Mutating an antibody Fv against a cubilin CUB domain

The target was a CUB domain of human cubilin: CGGHILTSSFDTVSSPRFPANYPNNQNCSWIIQAQPPLNHITLSFTHFELERSTTCARDFVEILDGGHEDAPLRGRYCGTDMPHPITSFSSALTLRFVSDSSISAGGFHTTVTAS

The starting Fv, with heavy (H:) and light (L:) chains each numbered sequentially, was: VH: QVQLQQSGADLVRPGASVKLSCTASGFTFTNDDIHWVKQRPEQGLEWIGRIFPLYGLTKYAPKFQDKATLTADTSSNTAYLQLSSLTSEDTAVYYCGRIGGKGSWGQGTTLTVSS VL: DIVMTQSQKLMSTSVGDRVSITCKASQIVNDLLAWYQQKPGQSPKPLIYLASYRLTGVPDRFTGSGSGTDFTLTINNVQSDDLADYFCLQVHGSPPTFGAGTKLELK

Backbone model:
């Protein structure tokens, strides 16, 4: 799971096995790059259901603004509260999906648009 | 540590070309945009362009489209700015940088174009 | 090109004061705006991105606000170390463009 996505208009990213429940012990990273002449990536979630935990310490989706691991954090999400649309400041976003050894849920699905 | 180290000051004649370098350390060079910015005394900062090294994707500001060429060598973690047909208006400090994170900008390279 | 106007070229202040530096875009840039600090002889250092998000290591006395076209960088409890030029940058339009800067000095 994970990889590089070069987006010229529209793509999608989803949790493994979506629409089935995601597997345990996942650590997926997608680096999503806008293809020139486009400048920004917007994620718009259509489904979001992860195991809830107090600080999203167990299962989570994490969004970074940029393609590297220490890129600025835009947000970290779990539970069923769907993230609002997120537009990158840079030309790329990183979407990380992590699940622990127990309790999975319906996962996530997001559209990816370049602008 | 994320750092961008730029080549040293240069003095060149009008009409020549020059190639400025920017070497990255402490991050995955291929997964991040490297931006180039020109700063002239009393005239402020101007964006020249950017390169995404993994795919060699470039974008230029229109006024630099025929002046600047951006390249990258992923094996040496180095990005390059080539300036052609130099004039006195190209006399400036040139920065390489990335958006966000520590060590976002190099120390600058002073270019002087003088006959 | 989107013109970024910083109407205050020079601001004089005292240690402990509160200072507000403004930046106005000629077109809507949403929240795709950053603030940079540049000290003499140094490269620009990012302070704020997405109009209001402080970068790691930036003191919490620096706050960014605004959206759309009107943006403000506020420095509370100004320190002598805050003497610098301050620039805004928009990345919504192409090309990205900078404001001309505001120099902050102590009285």
């Amino acid at each position: 799971c994970g990889g590089h996505i070069l987006t010229s208009s529209f793509d999608t990213v989803s949790s493994p096995r979506f629409p089935a429940n995601y597997p345990n012990n996942q650590n997926c990273s997608w680096i999503i790059q806008a293809q020139p002449p486009l400048n920004h990536i917007t994620l718009s979630f259509t489904h979001f259901e992860l195991e809830r935990s107090t600080t999203c310490a167990r299962d989570f989706v994490e969004i970074l603004d940029g393609g590297h691991e220490d890129a600025p954090l835009r947000g970290r999400y779990c539970g069923t509260d769907m993230p609002h649309p997120i537009t990158s400041f840079s030309s790329a976003l990183t979407l990380r999906f992590v699940s622990d050894s127990s309790i999975s849920a319906g996962g996530f699905h997001t559209t990816v648009t370049a602008s | 540590q994320v750092q961008l180290q730029q080549s040293g000051a240069d003095l060149v004649r009008p009409g020549a070309s020059v190639k400025l370098s920017c070497t990255a350390s402490g991050f995955t060079f291929t997964n991040d945009d490297i931006h180039w910015v020109k700063q002239r005394p009393e005239q402020g900062l101007e964006w020249i362009g950017r390169i995404f090294p993994l795919y060699g994707l470039t974008k230029y500001a229109p006024k630099f489209q025929d002046k600047a060429t951006l390249t990258a060598d992923t094996s040496s973690n180095t990005a390059y700015l080539q300036l052609s047909s130099l004039t006195s208006e190209d006399t400036a400090v040139y920065y390489c940088g990335r958006i966000g994170g520590k060590g976002s900008w190099g120390q600058g390279t002073t270019l002087t174009v003088s006959s | 090109d989107i013109v970024m106007t910083q109407s205050q070229k020079l601001m004089s202040t005292s240690v402990g004061d509160r200072v507000s530096i403004t930046c106005k875009a000629s077109q809507i840039v949403n929240d795709l705006l950053a603030w940079y600090q540049q000290k003499p002889g140094q490269s620009p250092k990012p302070l704020i991105y997405l109009a209001s998000y402080r970068l790691t290591g930036v003191p919490d006395r620096f706050t960014g606000s605004g959206s759309g076209t009107d943006f403000t960088l506020t420095i509370n409890n100004v320190q002598s170390d805050d003497l610098a030029d301050y620039f805004c940058l928009q990345v919504h339009g192409s090309p990205p463009t900078f404001g001309a800067g505001t120099k902050l000095e102590l009285k």

Every binding outcome here, like every structure, came from prediction rather than measurement.

1. The first candidate changed D to E at position H:32, K to I at H:59 and S to Q at L:94. H:D32 had hydrogen-bonded to H68 (target residues carry no prefix) and H:K59 to the P37 backbone, while L:S94 had grazed N39. It ranked higher than the start and became the reference, the design on which further mutations were made. H:I59 packed against P36 and P37, and L:Q94 hydrogen-bonded to N39. Matching a nonpolar side chain to prolines, and an amide to an amide, plausibly outweighed lost hydrogen bonds and the acidic H:E32 approaching D70.

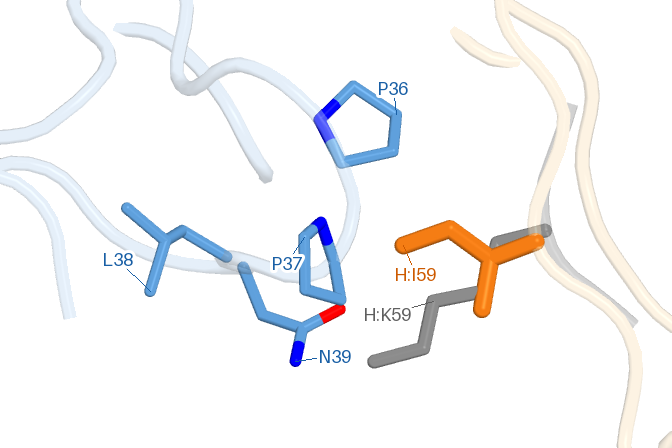
K to I at H:59 is shown beside P36, P37, L38 and N39, with the old side chain gray, the new one orange and the target blue. These views use one predicted model apiece and draw its polar contacts as dashes; the text goes by what most predictions agree on, which may be fewer bonds.

2. Two reversions, E to D at position H:32 and I to K at H:59, accompanied F to L at H:52. The outgoing residues had touched H68, the P36–P37 pair and Q33, respectively. The model judged this candidate far less likely to bind. H:D32 and H:L52 kept those partners, but H:K59 packed only against P37. Poorer coverage of the prolines may have contributed.

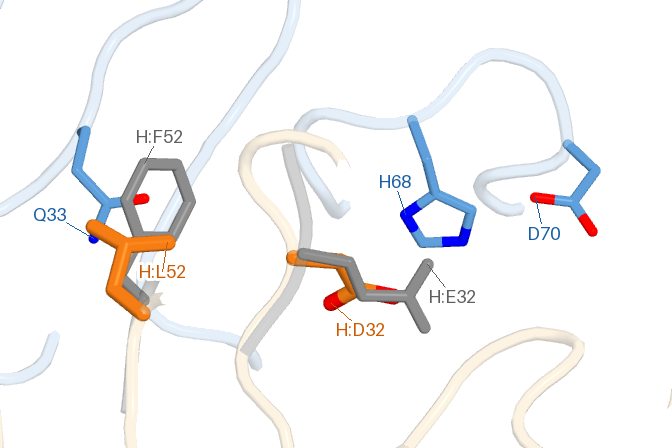
E to D at H:32 and F to L at H:52 appear with Q33, H68 and D70.

3. G to L at position H:100 came with Y to Q at L:49 and H to Q at L:92. H:G100 had brushed F89, the framework residue L:Y49 had rested against P72 and F89, and L:H92 had skimmed H40. The mutations were predicted to weaken binding greatly. H:L100 reached D65, F89 and S90, but L:Q49 kept only a faint contact with P72. Either the missing aromatic ring or bulk in place of glycine could have been responsible.

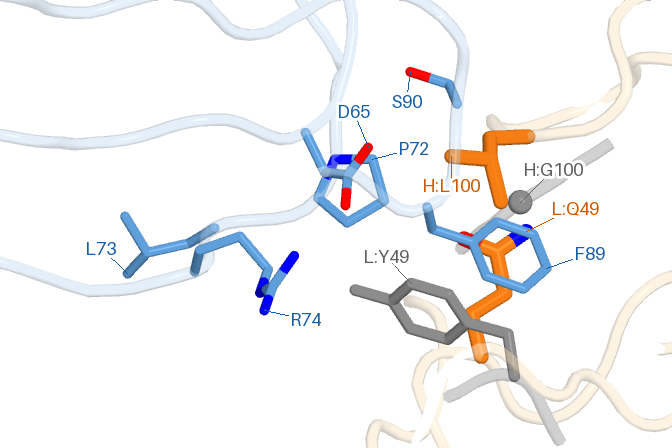
G to L at H:100 and Y to Q at L:49 appear with D65, P72, F89 and S90.

4. This candidate changed T to A at position H:28, L to I at H:57 and T to D at H:58. H:T28 had hydrogen-bonded to E69, H:L57 had lain against L6 and P36, and H:T58 had grazed P36. It ranked far lower. H:A28 and H:D58 made no lasting contact, and H:I57 retained only P36. Removing the hydroxyl that engaged E69 and retreating from L6 were plausible costs.

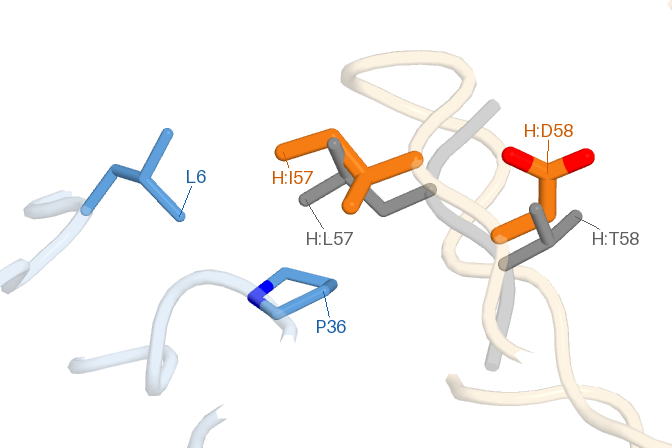
L to I at H:57 and T to D at H:58 appear with L6 and P36.

5. R to Q at position H:50 joined G to I at H:101 and H to Q at L:92. H:R50 had hydrogen-bonded to N39, S91 and the L38 backbone, whereas H:G101 had only brushed P72, and L:H92 H40. The combination was predicted to diminish binding. H:I101 packed against H68 and P72, but H:Q50 scarcely reached S91. Glutamine was probably too short to replace arginine's network of bonds.

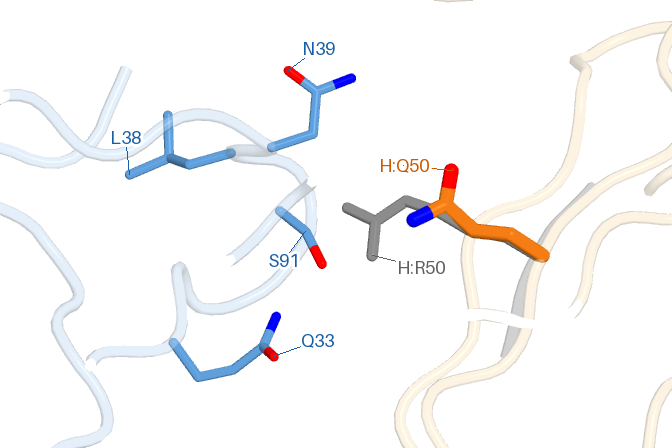
R to Q at H:50 appears with Q33, L38, N39 and S91.

6. The mutations were F to T at position H:52, Y to R at H:55 and Q to Y at L:94. H:F52 had leaned on Q33, H:Y55 had skimmed H4 and L6, and L:Q94 had hydrogen-bonded to N39. The candidate ranked about level with the reference, which was retained. All three new residues touched the target only lightly, and H:L57 shifted from L6 to Q33. These positions appeared tolerant, although opposing effects might have cancelled.

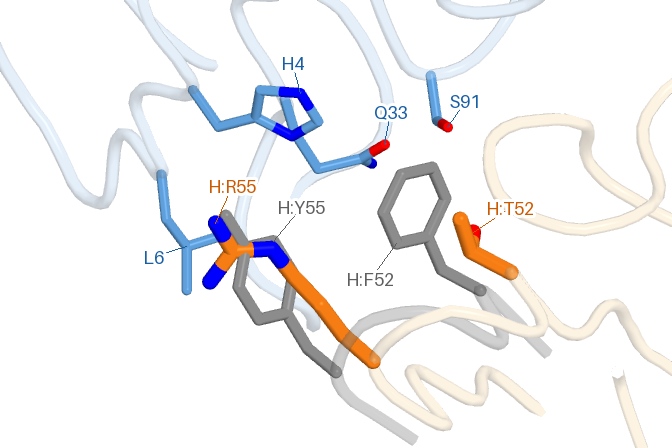
Y to R at H:55 and F to T at H:52 appear with H4, L6, Q33 and S91.

7. N to Q at position H:31 was combined with K to V at H:102 and A to L at L:34. H:N31 had touched G67 and shared a backbone hydrogen bond with H68, H:K102 had lain against D70 and P72, and L:A34 against F89. By the model, binding became much less likely. H:Q31 moved to H4, and H:V102 made only glancing contacts. L:L34 still met F89, but H:I99 lost F89 and L:L32 lost H40, suggesting that the larger residue crowded its neighbours.

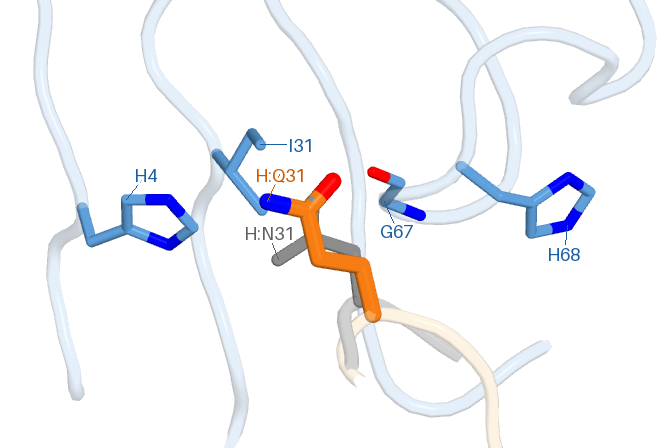
N to Q at H:31 appears with H4, I31, G67 and H68.

8. This candidate changed N to H at position H:31, F to L at H:52 and K to V at H:102. The old residues had contacted G67 and H68, Q33, and D70 and P72, respectively. It was predicted to strengthen binding and became the reference. H:H31 and H:V102 both packed against H68, the valine also touched D70, and H:L52 kept Q33. Fuller packing around H68 was a likely benefit. Since H:L52 and H:V102 were accommodated here, the losses in candidates 2 and 7 probably depended on their companion mutations.

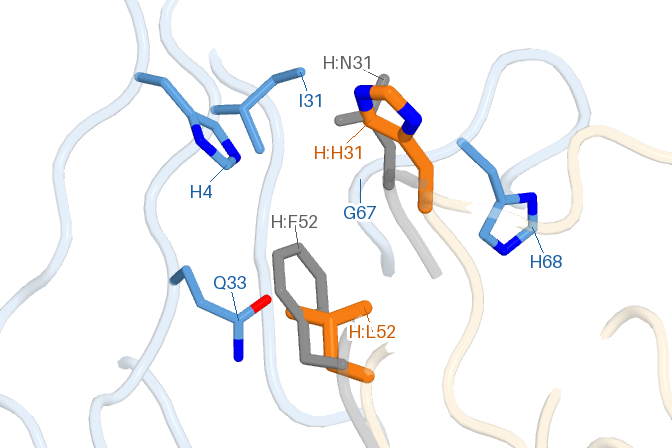
N to H at H:31 and F to L at H:52 appear with H4, I31, Q33, G67 and H68.

9. G to K at position H:100 and G to V at H:101 accompanied L to F at L:32. The glycines had brushed F89 and P72, respectively, and L:L32 had packed against H40 and F89. The candidate ranked far below the new reference. All three replacements touched F89, and L:F32 added T87, but H:I99 lost F89 and H:H31 left H68 for H4 and I31. The added bulk seemed to displace existing contacts.

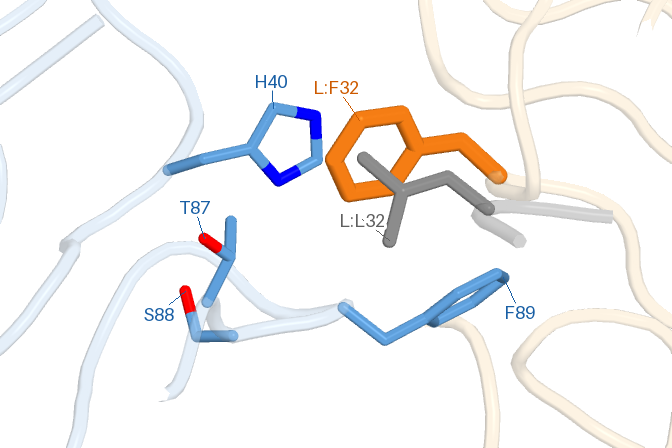
L to F at L:32 appears with H40, T87, S88 and F89.

10. Next came G to Y at position H:100, Y to F at L:49 and V to Y at L:91. H:G100 had grazed F89, L:Y49 had covered P72 and F89, and L:V91 had packed against H40 and F89, its backbone hydrogen-bonding to H40. Predicted binding weakened sharply. No reliable arrangement of the complex emerged, so contacts could not explain the result, though two new tyrosines may have overfilled the space around F89.

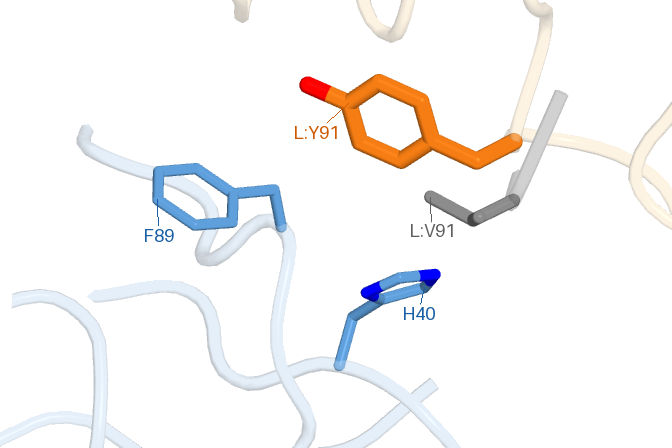
V to Y at L:91 appears with H40 and F89.

11. G to R at position H:100 was paired with L to F at L:32, replacing a glycine that had skimmed F89 and a leucine that had rested on H40 and F89. The pair was predicted to diminish binding greatly. H:R100 hydrogen-bonded to H40 and the N39 backbone, and L:F32 again added T87. As in candidate 9, however, H:I99 lost F89 and H:H31 lost H68. The new polar bonds apparently could not compensate for disturbed packing.

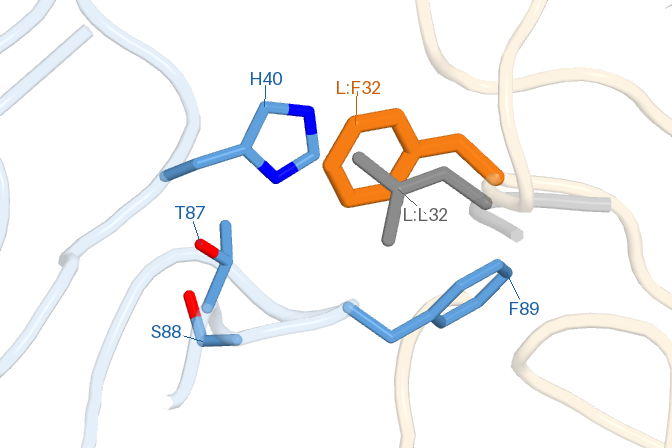
L to F at L:32 is drawn beside H40, T87, S88 and F89.

12. This candidate changed L to V at position L:32, Y to L at L:49 and Q to V at L:94. Besides touching F89, L:L32 had reached H40 and L:Y49 had reached P72, while L:Q94 had hydrogen-bonded to N39. It ranked much lower. L:V32 and L:L49 held only F89, L:V94 could not keep the N39 bond, and H:H31 left H68. The smaller side chains probably failed to bridge F89 to the surrounding surface.

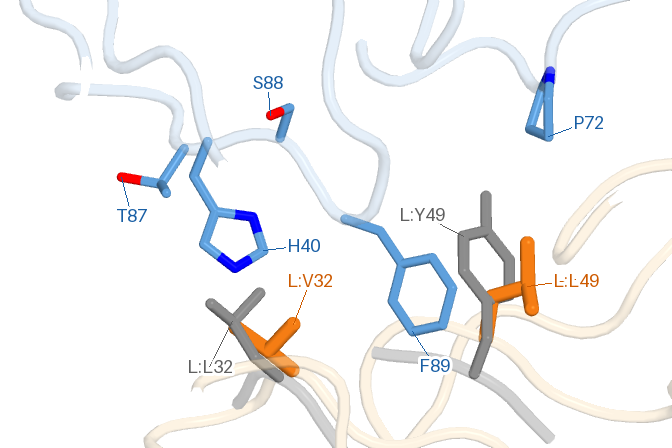
L to V at L:32 and Y to L at L:49 appear with H40, P72 and F89.

13. H to R at position H:31 was paired with E to H at H:32. Both old residues had packed against H68, and H:E32 had also hydrogen-bonded to it while lying near D70. The mutations were predicted to boost binding, and this candidate became the reference. Both replacements packed against H68, and H:Y55 gained contact with L6. Trading an acid near D70 for a more positive loop plausibly outweighed the lost hydrogen bonds from H:E32 to H68 and H:R50 to L38.

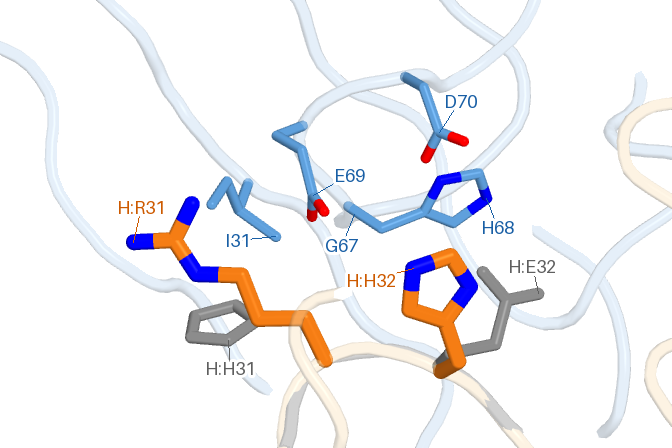
H to R at H:31 and E to H at H:32 appear with G67, H68, E69 and D70.

14. D to G at position H:33 joined R to I at H:50 and L to W at L:32. H:D33 had hydrogen-bonded to S91 and H:R50 to N39, while L:L32 had spanned H40 and F89. The candidate was far less likely to bind, by the model. Its placement was too uncertain to assign contacts, but lost polar side chains and an oversized ring beside F89 were both possible causes.

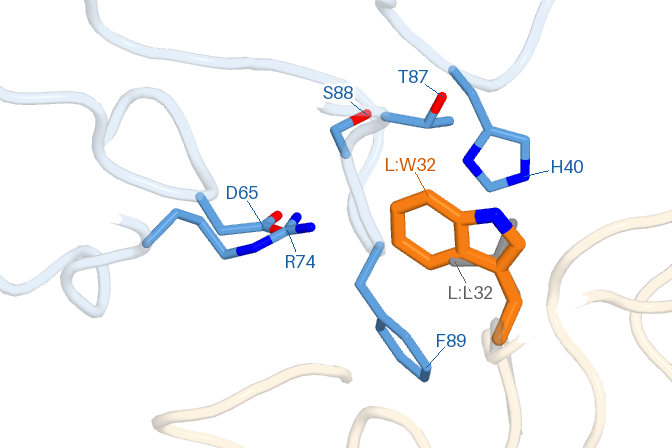
L to W at L:32, laid onto the reference's pose, appears with H40, D65, R74 and F89.

15. The mutations were F to I at position H:29, V to S at H:102 and G to S at L:93. Only H:V102 had made steady contacts, with H68 and D70. Predicted binding was essentially unchanged, and the reference stayed. H:S102 hydrogen-bonded to H68 and the D70 backbone, while the other two remained unengaged. Those gains may have been offset as H:T28 lost a bond to E69 and H:Y55 left L6.

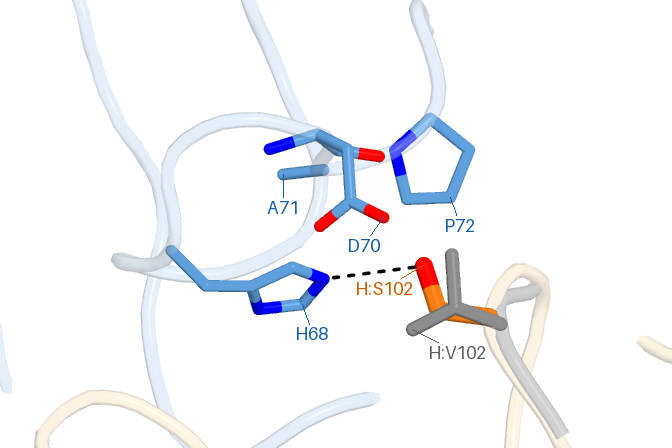
V to S at H:102 appears with H68, D70, A71 and P72.

16. L to Y at position L:33 came with L to R at L:50 and V to A at L:91. L:L33 had grazed F89, L:L50 had packed against R74 and F89, and L:V91 had touched F89 and bonded through its backbone to H40. The candidate ranked lower. These contacts all persisted, but L:R50 placed a positive charge beside R74, making repulsion a likely contributor.

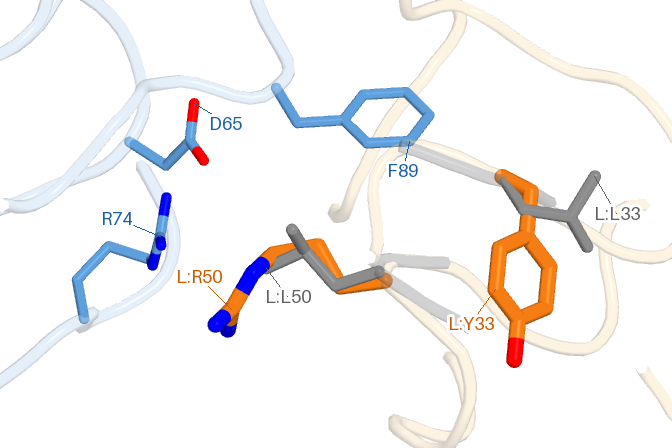
L to R at L:50 and L to Y at L:33 appear with D65, R74 and F89.

Candidate 13 was the best overall, ranking far above the start with a confidently predicted interface. It carried H:I59 and L:Q94 from candidate 1, H:L52 and H:V102 from candidate 8, and its own H:R31 and H:H32.

Its sequence was: VH: QVQLQQSGADLVRPGASVKLSCTASGFTFTRHDIHWVKQRPEQGLEWIGRILPLYGLTIYAPKFQDKATLTADTSSNTAYLQLSSLTSEDTAVYYCGRIGGVGSWGQGTTLTVSS VL: DIVMTQSQKLMSTSVGDRVSITCKASQIVNDLLAWYQQKPGQSPKPLIYLASYRLTGVPDRFTGSGSGTDFTLTINNVQSDDLADYFCLQVHGQPPTFGAGTKLELK

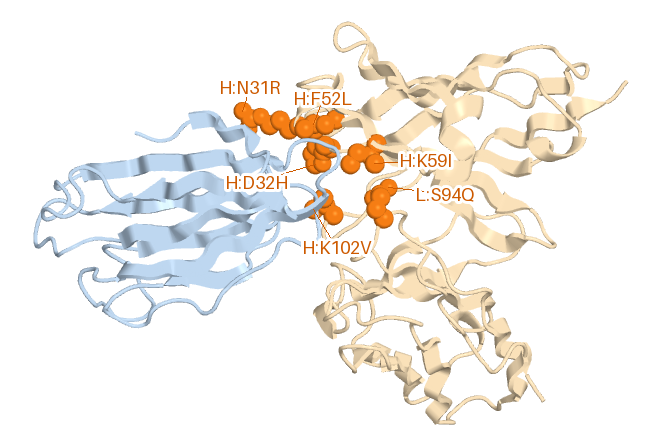
The final complex is shown with the target pale blue, the binder pale orange and side chains that differ from the start as orange spheres.

Because mutations came in groups, preferences at single positions remained inferences. The predictions favored enclosing F89 with aliphatic side chains at H:99, L:32, L:50 and L:91, plus a tyrosine at L:49 that also reached P72. Along the H68–D70 loop, they favored a hydroxyl at H:28 for E69, arginine and histidine at H:31 and H:32 against H68, and valine or serine at H:102. Nonpolar H:L57 and H:I59 suited the proline patch, while H:D33, H:R50 and L:Q94 supplied hydrogen bonds to S91 and N39. H:52, H:55 and L:94 appeared to allow some variety.

The predictions disfavored a positive charge facing R74 and, apparently, an acid close to D70. Every candidate that replaced H:G100, H:G101, H:R50, L:L32, L:Y49 or L:V91 ranked lower, sometimes despite new contacts. The favored course was to preserve the fit around F89 and refine packing and charge at the prolines and the H68 loop.